Mutations in a nanobody designed against a Micromonospora ANTAR domain-containing protein

The starting design was a nanobody (VHH) of 123 residues, modelled against a helical surface of an ANTAR domain-containing protein from Micromonospora. All structures and effects on binding described here were computed, and none was measured.

Target sequence: MESGRPIDGAPPRVDCRRVARCLRSMSLFAEGAAAMALALGREDAVSCAVVLSAVLRSAAEVVEGPLRP

Starting design: DVQLVESGGGLVQPGGSLRLSCAASGFTFSNYLMSWFRQAPGKEREFIGAISPSGASTYYADSEKGRFTISRDNSKNTLYLQMNSLRPEDTAVYYCAAIDLRLLDPSRVKLYWGQGTLVTVSS

A model of the two together, with the target as the first chain:
């Protein structure tokens, strides 16, 4: 039976670079969806995929830029 | 303000090669997904392929048989289409198109078009 781990003086920091890389990867996937929507002539899907890609890219910039030491 | 001007079209024999260029101005080229379309007389406009803003990813229509290659040079604000093994069925007006991938408002998402360059494949 293992009782609780000791709390050290600092909580684990969020790895902003790993989170930003994940968000950028998701943004690239959404970019591919936009290209597919263009190929299919689906105007509504193009708009959705473009906005999704842009939101993810902006989030990655926010997470990495302002929070970097 | 967005301006796209295609060039490099002309008459070419079957089996030949041709490289099209699309010169872009009036916007930050590196923010845009760029694409090529074509329209043969009496037919609907057909997607050829697209290239990511950085150039790292390319997307091609399934109907392409590996004969066309899309590239871009962000330092020259230019998009390219290399066409090989051309056939009479490739005769069409070729258009470049651009879409801003940084827009957060879906009502502002718009595909910008060039005026086209004619490619004729005939013996």
């Amino acid at each position: 039976m293992e009782s609780g781990r000791p709390i050290d003086g600092a909580p684990p920091r969020v790895d902003c670079r790993r989170v930003a890389r994940c968000l950028r990867s998701m943004s690239l996937f959404a970019e591919g969806a936009a290209a597919m929507a263009l190929a299919l002539g689906r105007e509504d899907a193009v708009s959705c995929a473009v906005v999704l890609s842009a939101v993810l890219r902006s989030a990655a910039e926010v997470v990495e830029g302002p929070l970097r030491p | 303000d967005v301006q796209l001007v295609e060039s490099g079209g002309g008459l070419v024999q079957p089996g030949g090669s041709l490289r099209l260029s699309c010169a872009a101005s009036g916007f930050t080229f590196s923010n845009y997904l760029m694409s090529w379309f074509r329209q043969a007389p009496g037919k609907e406009r057909e997607f050829i392929g697209a290239i990511s803003p950085s150039g790292a990813s390319t997307y091609y229509a399934d109907s392409e048989k590996g004969r066309f290659t899309i590239s871009r040079d962000n330092s020259k604000n230019t998009l390219y289409l290399q066409m090989n093994s051309l056939r009479p069925e490739d005769t069409a007006v070729y258009y470049c198109a651009a879409i801003d991938l940084r827009l957060l408002d879906p009502s502002r998402v718009k595909l910008y078009w060039g005026q086209g360059t004619l490619v004729t494949v005939s013996s």

Residues were numbered sequentially along each chain, without an antibody numbering scheme. The nanobody's CDR3 loop supplied most of the interface. Its Ile99 rested on target Val50, and its Leu101 lay against target Glu31 and Val50 while forming a backbone hydrogen bond to target Arg57. Binder Arg102 made a salt bridge with target Glu61. Further along the loop, Leu104 covered target Ala54 and Val55, Pro106 met target Val51, Val109 sat against target Ser47 and Val50, and Leu111 leaned on target Leu38.

Outside that loop, the binder's framework residue Phe47 lay over target Leu38 and Ala39. Tyr59 in CDR2 contacted target Gly32 and Ala35 and formed a hydrogen bond to target Glu31. Each trial was made from, and compared with, the best design up to that point, called the parent sequence.

1. Binder Arg102 in CDR3 was mutated to Gly, and predicted affinity decreased. The arginine had paired with target Glu61, whereas the glycine variant could not be placed on the target with confidence. Glycine has no side chain to form a salt bridge and also makes a loop more flexible, so either effect may have contributed. The starting design remained the parent sequence.

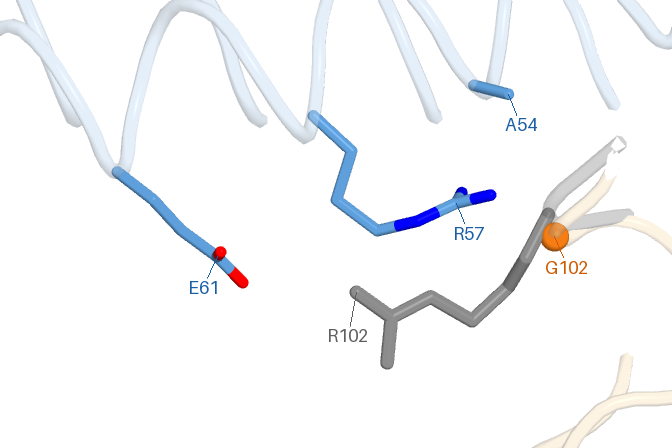
Binder Arg102 to Gly, with the old side chain in gray, the new residue in orange and target Ala54, Arg57 and Glu61 in blue. In every panel, a dashed line is a polar contact in that particular model; a bond that most other predictions lack is treated as absent in the text.

2. Changing Pro106 to Tyr, also in CDR3, made the design rank far worse. The compact proline ring had sat against target Val51, and no reliable binding geometry emerged with tyrosine. A plausible reading was that the much larger aromatic side chain did not fit where the loop approached the helix. Pro106 was kept.

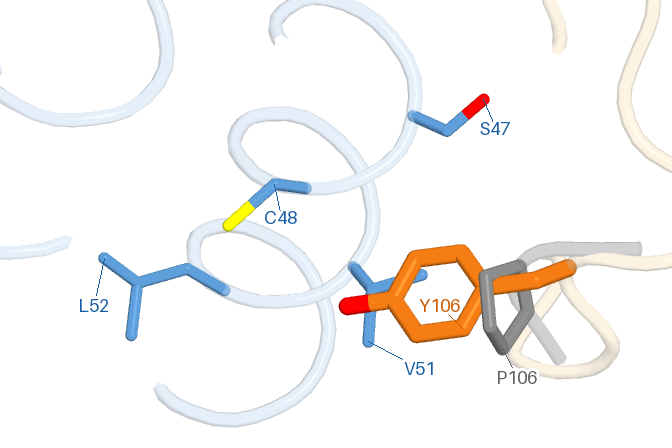
Binder Pro106 to Tyr, with the variant laid onto the earlier design's pose, beside target Ser47, Cys48, Val51 and Leu52.

3. Ser52 to Lys in CDR2 was combined with Leu111 to Phe in CDR3, and predicted affinity fell sharply. In the parent sequence, Ser52 had only grazed target Glu31, while Leu111 had made a hydrophobic contact with target Leu38. The variant's placement was uncertain. Both mutations added bulk and may have crowded the interface, but their effects could not be separated. Neither was carried forward.

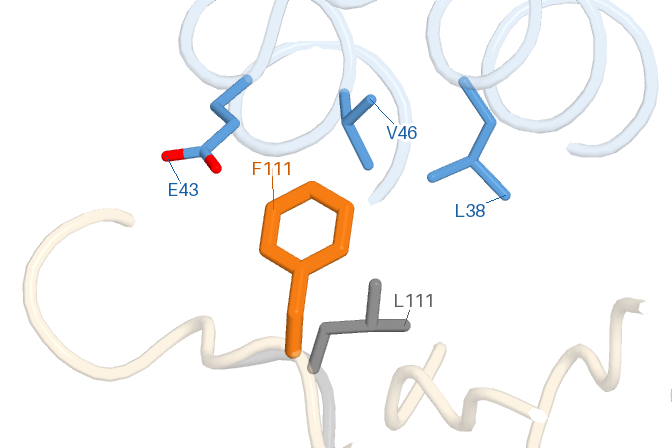
Binder Leu111 to Phe, shown with target Leu38, Glu43 and Val46.

4. With Leu101 to Tyr in CDR3, the modelled interaction became much weaker. Leucine had lain against target Glu31 and Val50, with a backbone hydrogen bond to target Arg57, and the tyrosine variant had no dependable position on the target. A broad, rigid ring may have been hard to accommodate there without displacing the loop. The parent sequence was unchanged.

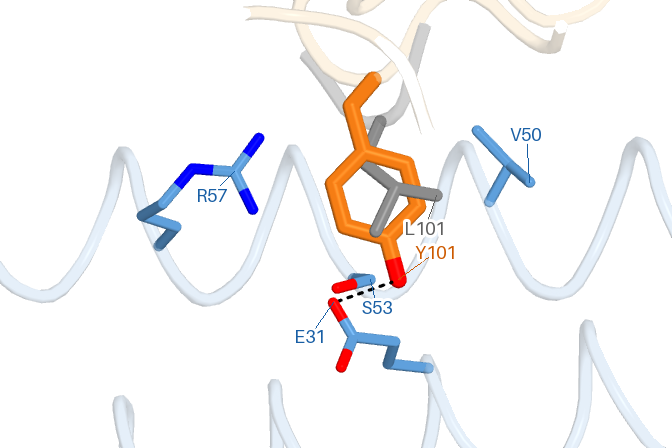
Binder Leu101 to Tyr, shown with target Glu31, Val50, Ser53 and Arg57.

5. Binder Ile99 in CDR3 was mutated to Leu, and predicted affinity increased. Isoleucine had rested on target Val50, and leucine reached both that residue and target Val46. The two side chains are the same size, but leucine branches farther from the backbone, which probably brought its methyl groups closer to this pair of valines. Elsewhere, binder Pro53 gained a contact with target Glu31, and binder Leu101 lost its contact with target Val50. The Leu99 variant became the parent sequence.

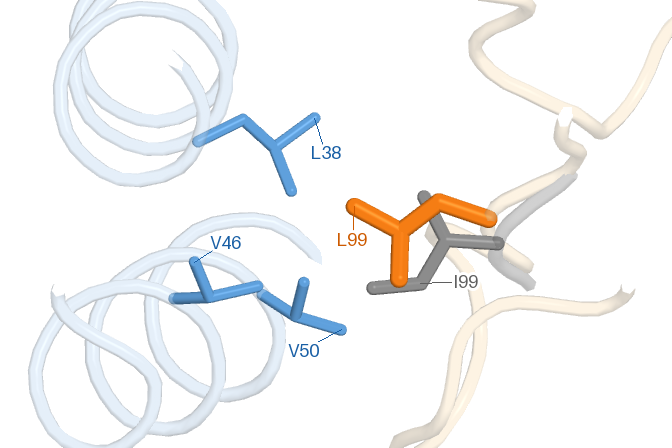
Binder Ile99 to Leu, shown with target Leu38, Val46 and Val50.

6. The mutation Leu101 to His in CDR3 brought a large fall in predicted affinity. In this parent sequence, the leucine had contacted target Glu31 and retained its backbone hydrogen bond to target Arg57. The histidine variant gave no trustworthy model of the complex. Together with the tyrosine result, this suggested that a flat ring bearing polar atoms was a poor substitute for an aliphatic chain here. Histidine was not retained.

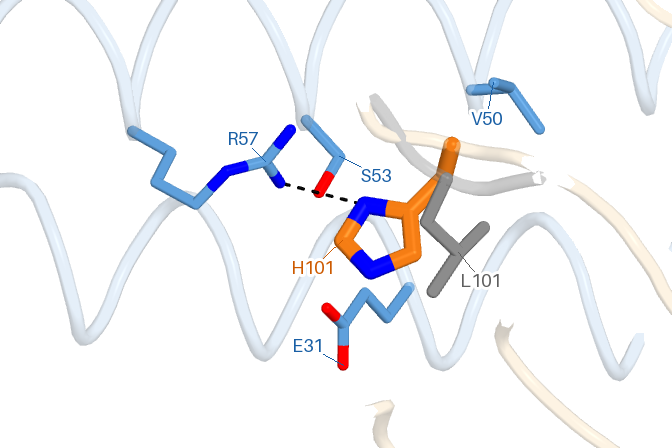
Binder Leu101 to His, shown with target Glu31, Val50, Ser53 and Arg57.

7. When Ser35 in CDR1 was changed to Trp, the design ranked far worse. The serine had been just within reach of target Leu38, and with tryptophan the nanobody's position on the target was unresolved. The large indole ring may have collided with the target or with neighbouring binder residues, since a light contact does not necessarily mean there is room to fill. Ser35 stayed.

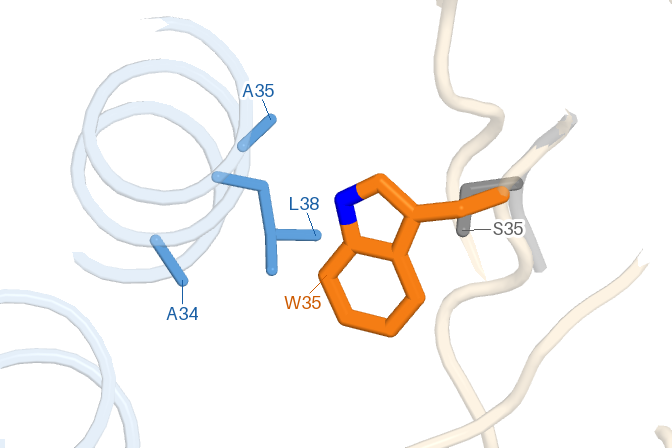
Binder Ser35 to Trp, with the variant laid onto the earlier design's pose, beside target Ala34, Ala35 and Leu38.

8. Leu103 to Val and Leu104 to Tyr were made together in CDR3, and the modelled interaction got stronger. Position 103 only brushed target Val50, Val51 and Ala54, both before and after. Tyr104 preserved the leucine's contacts with target Ala54 and Val55 and extended to target Ser58, lying against it and forming a hydrogen bond. Tyrosine appeared well suited to this stretch, offering a ring for the nonpolar residues and a hydroxyl for the serine. Neither mutation was tested alone, however, so the gain belonged to the pair. Both entered the parent sequence.

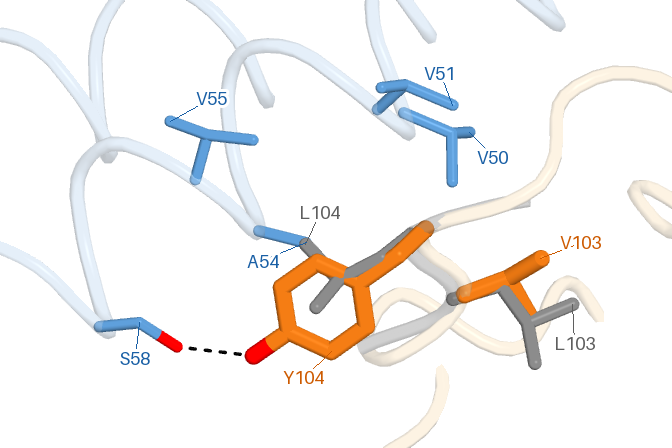
Binder Leu103 to Val and Leu104 to Tyr, shown with target Val50, Val51, Ala54, Val55 and Ser58.

9. Mutating Val109 to Ser in CDR3 lowered predicted affinity. Valine had touched target Ser47 and Val50, and serine kept only the contact with Ser47. The smaller, polar side chain probably left part of the hydrophobic surface of target Val50 uncovered. Val109 was kept.

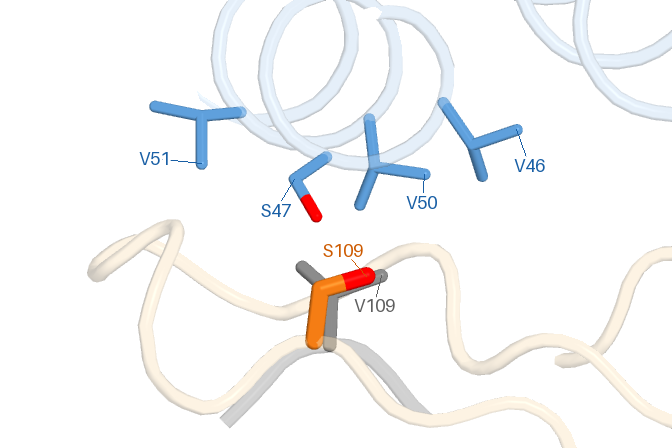
Binder Val109 to Ser, shown with target Val46, Ser47, Val50 and Val51.

10. Tyr104 to Lys and Leu111 to Trp, both in CDR3, together made the modelled interaction far weaker. Tyr104 had spanned target Ala54, Val55 and Ser58, with a hydrogen bond to the serine, and Leu111 had rested on target Leu38. The new contacts could not be read because the complex was too uncertain. Lysine may have brought a charge onto a largely nonpolar patch, and tryptophan may have been too large for its site, but the trial did not distinguish these possibilities. Both mutations were dropped.

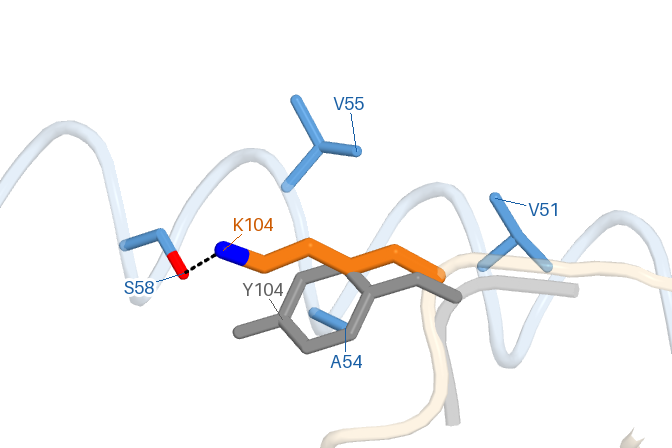
Binder Tyr104 to Lys, shown with target Val51, Ala54, Val55 and Ser58.

11. Leu33 to Phe in CDR1 was paired with Tyr104 to Gly in CDR3, and predicted affinity decreased steeply. Leu33 had made only glancing contact with target Glu31, Ala35 and Leu38. No convincing arrangement was found for the variant. Glycine removed the side chain that had covered target Ala54, Val55 and Ser58, which could account for the loss, although crowding by Phe33 could not be excluded. The parent sequence stood.

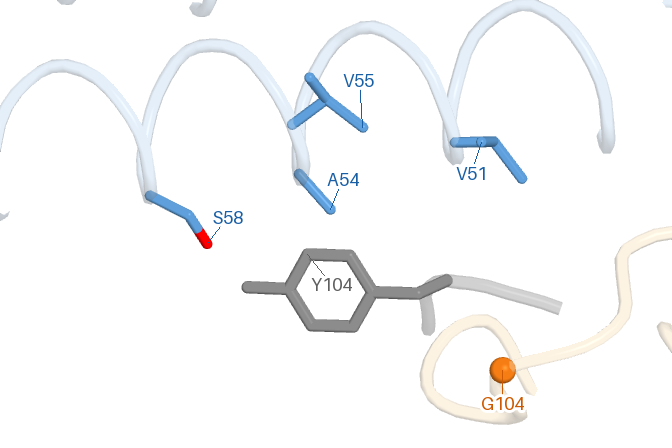
Binder Tyr104 to Gly, shown with target Val51, Ala54, Val55 and Ser58.

12. With Leu99 to Val in CDR3, the design ranked worse. Leucine had sat closely against target Val46 and Val50, and the shorter valine scarcely reached either. Valine and isoleucine both branch next to the backbone, and both ranked below leucine, which suggested that this position needed hydrophobic bulk farther out. Leu99 was retained.

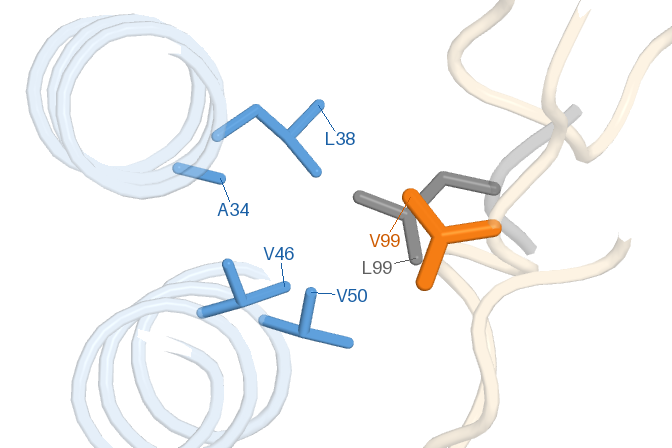
Binder Leu99 to Val, shown with target Ala34, Leu38, Val46 and Val50.

13. Changing Arg102 to Trp in CDR3 left predicted affinity about the same. In this parent sequence, the arginine no longer showed its salt bridge to target Glu61 and only skimmed target Ala54 and Arg57. Tryptophan settled against target Arg57, without an evident benefit. Set beside the earlier loss with glycine, this hinted that having a side chain mattered more than its charge, although the two trials had different parent sequences. Arg102 was kept.

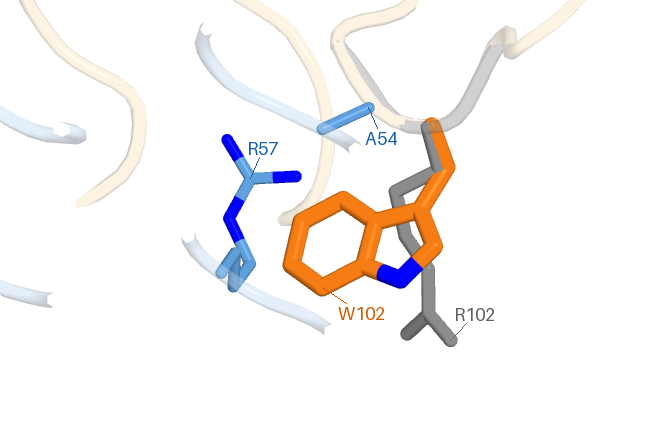
Binder Arg102 to Trp, shown with target Ala54 and Arg57.

14. Binder Pro106 in CDR3 was mutated to Thr, and the ranking was essentially unchanged. Threonine held the proline's contact with target Val51 and added one with target Ser47. The proline ring therefore seemed dispensable, and the contrast with tyrosine pointed to a limit on size. The parent sequence kept Pro106.

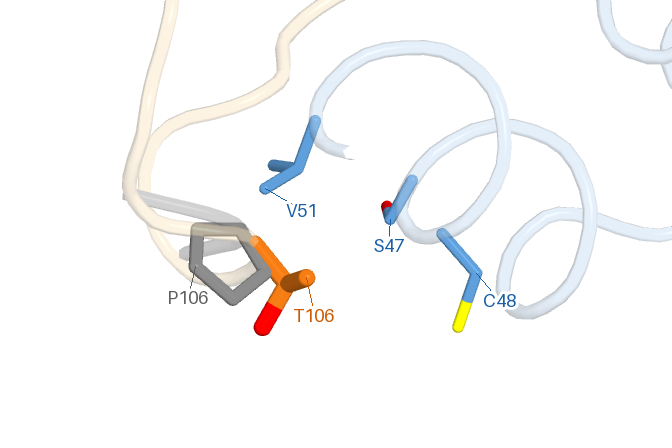
Binder Pro106 to Thr, shown with target Ser47, Cys48 and Val51.

15. When Leu101 in CDR3 was changed to Met, predicted affinity rose. In the parent sequence, leucine had contacted target Glu31 and, once again, Val50, and had made the backbone hydrogen bond to target Arg57. Methionine maintained all of these and also reached target Ala34. Its unbranched, flexible chain could probably thread into space that leucine left empty and that the rings of tyrosine and histidine could not use. Met101 was carried into the parent sequence.

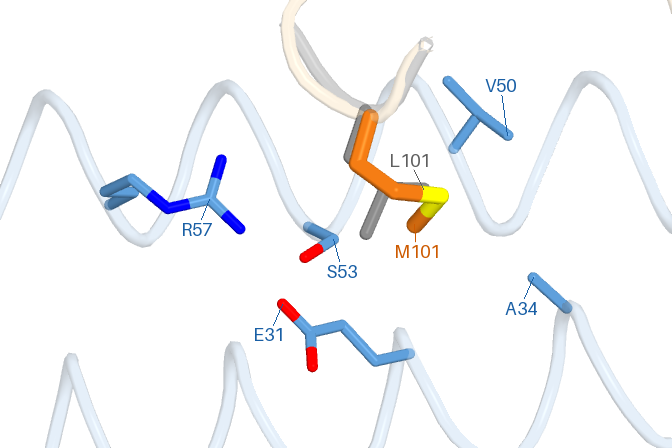
Binder Leu101 to Met, shown with target Glu31, Ala34, Val50, Ser53 and Arg57.

16. The mutation Val109 to Leu in CDR3 weakened the modelled interaction. Leucine kept the valine's contacts with target Ser47 and Val50 and added target Val46, so the contacts did not explain the result. As serine had also ranked worse, the site may have favored the particular size and shape of valine. Val109 remained.

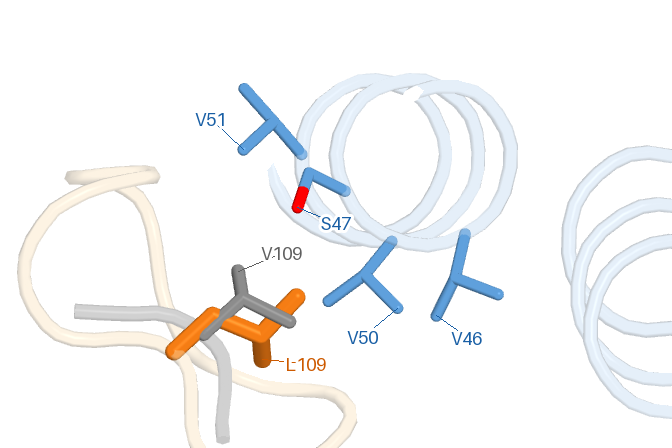
Binder Val109 to Leu, shown with target Val46, Ser47, Val50 and Val51.

The best design overall came from trial 15 and carried Ile99 to Leu, Leu101 to Met, Leu103 to Val and Leu104 to Tyr. It ranked far better than the starting design, and its interface was predicted with confidence.

Final design: DVQLVESGGGLVQPGGSLRLSCAASGFTFSNYLMSWFRQAPGKEREFIGAISPSGASTYYADSEKGRFTISRDNSKNTLYLQMNSLRPEDTAVYYCAALDMRVYDPSRVKLYWGQGTLVTVSS

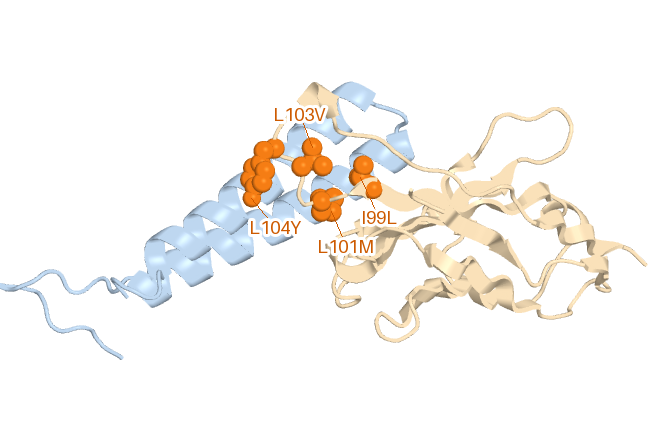
The whole final complex, with the target in pale blue, the binder in pale orange and the side chains that differ from the starting design as orange spheres.

Across the series, the predictions favored a binder that fitted closely over the target's mostly nonpolar helical surface, chiefly through CDR3. At binder position 99 they preferred leucine, which spanned target Val46 and Val50. At 101 they preferred a flexible methionine against target Glu31, Ala34 and Val50, with the backbone hydrogen bond to target Arg57 intact. Tyr104, favored in combination with Val103, covered target Ala54 and Val55 and formed a hydrogen bond to target Ser58. A compact proline or threonine suited position 106 against target Val51, and valine suited 109 against target Ser47 and Val50.

Binder Phe47 and Leu111 covered the area around target Leu38, while binder Pro53 and Tyr59 lay along target Glu31, Gly32 and Ala35, although none of these binder positions was tested on its own. Charge pairing seemed less important than fit. The final model lacked the starting salt bridge and the Tyr59 hydrogen bond, and binder Arg102 lay against target Arg57 despite their like charges.

The predictions disfavored tyrosine or histidine at binder position 101, large aromatic residues at 35 and 106, glycine at 102, a shorter side chain at 99, and either serine or leucine at 109. Variants with an aromatic residue at 111, or with lysine or glycine at 104, also ranked far worse, but each carried a second mutation, so the case for avoiding those changes was less certain.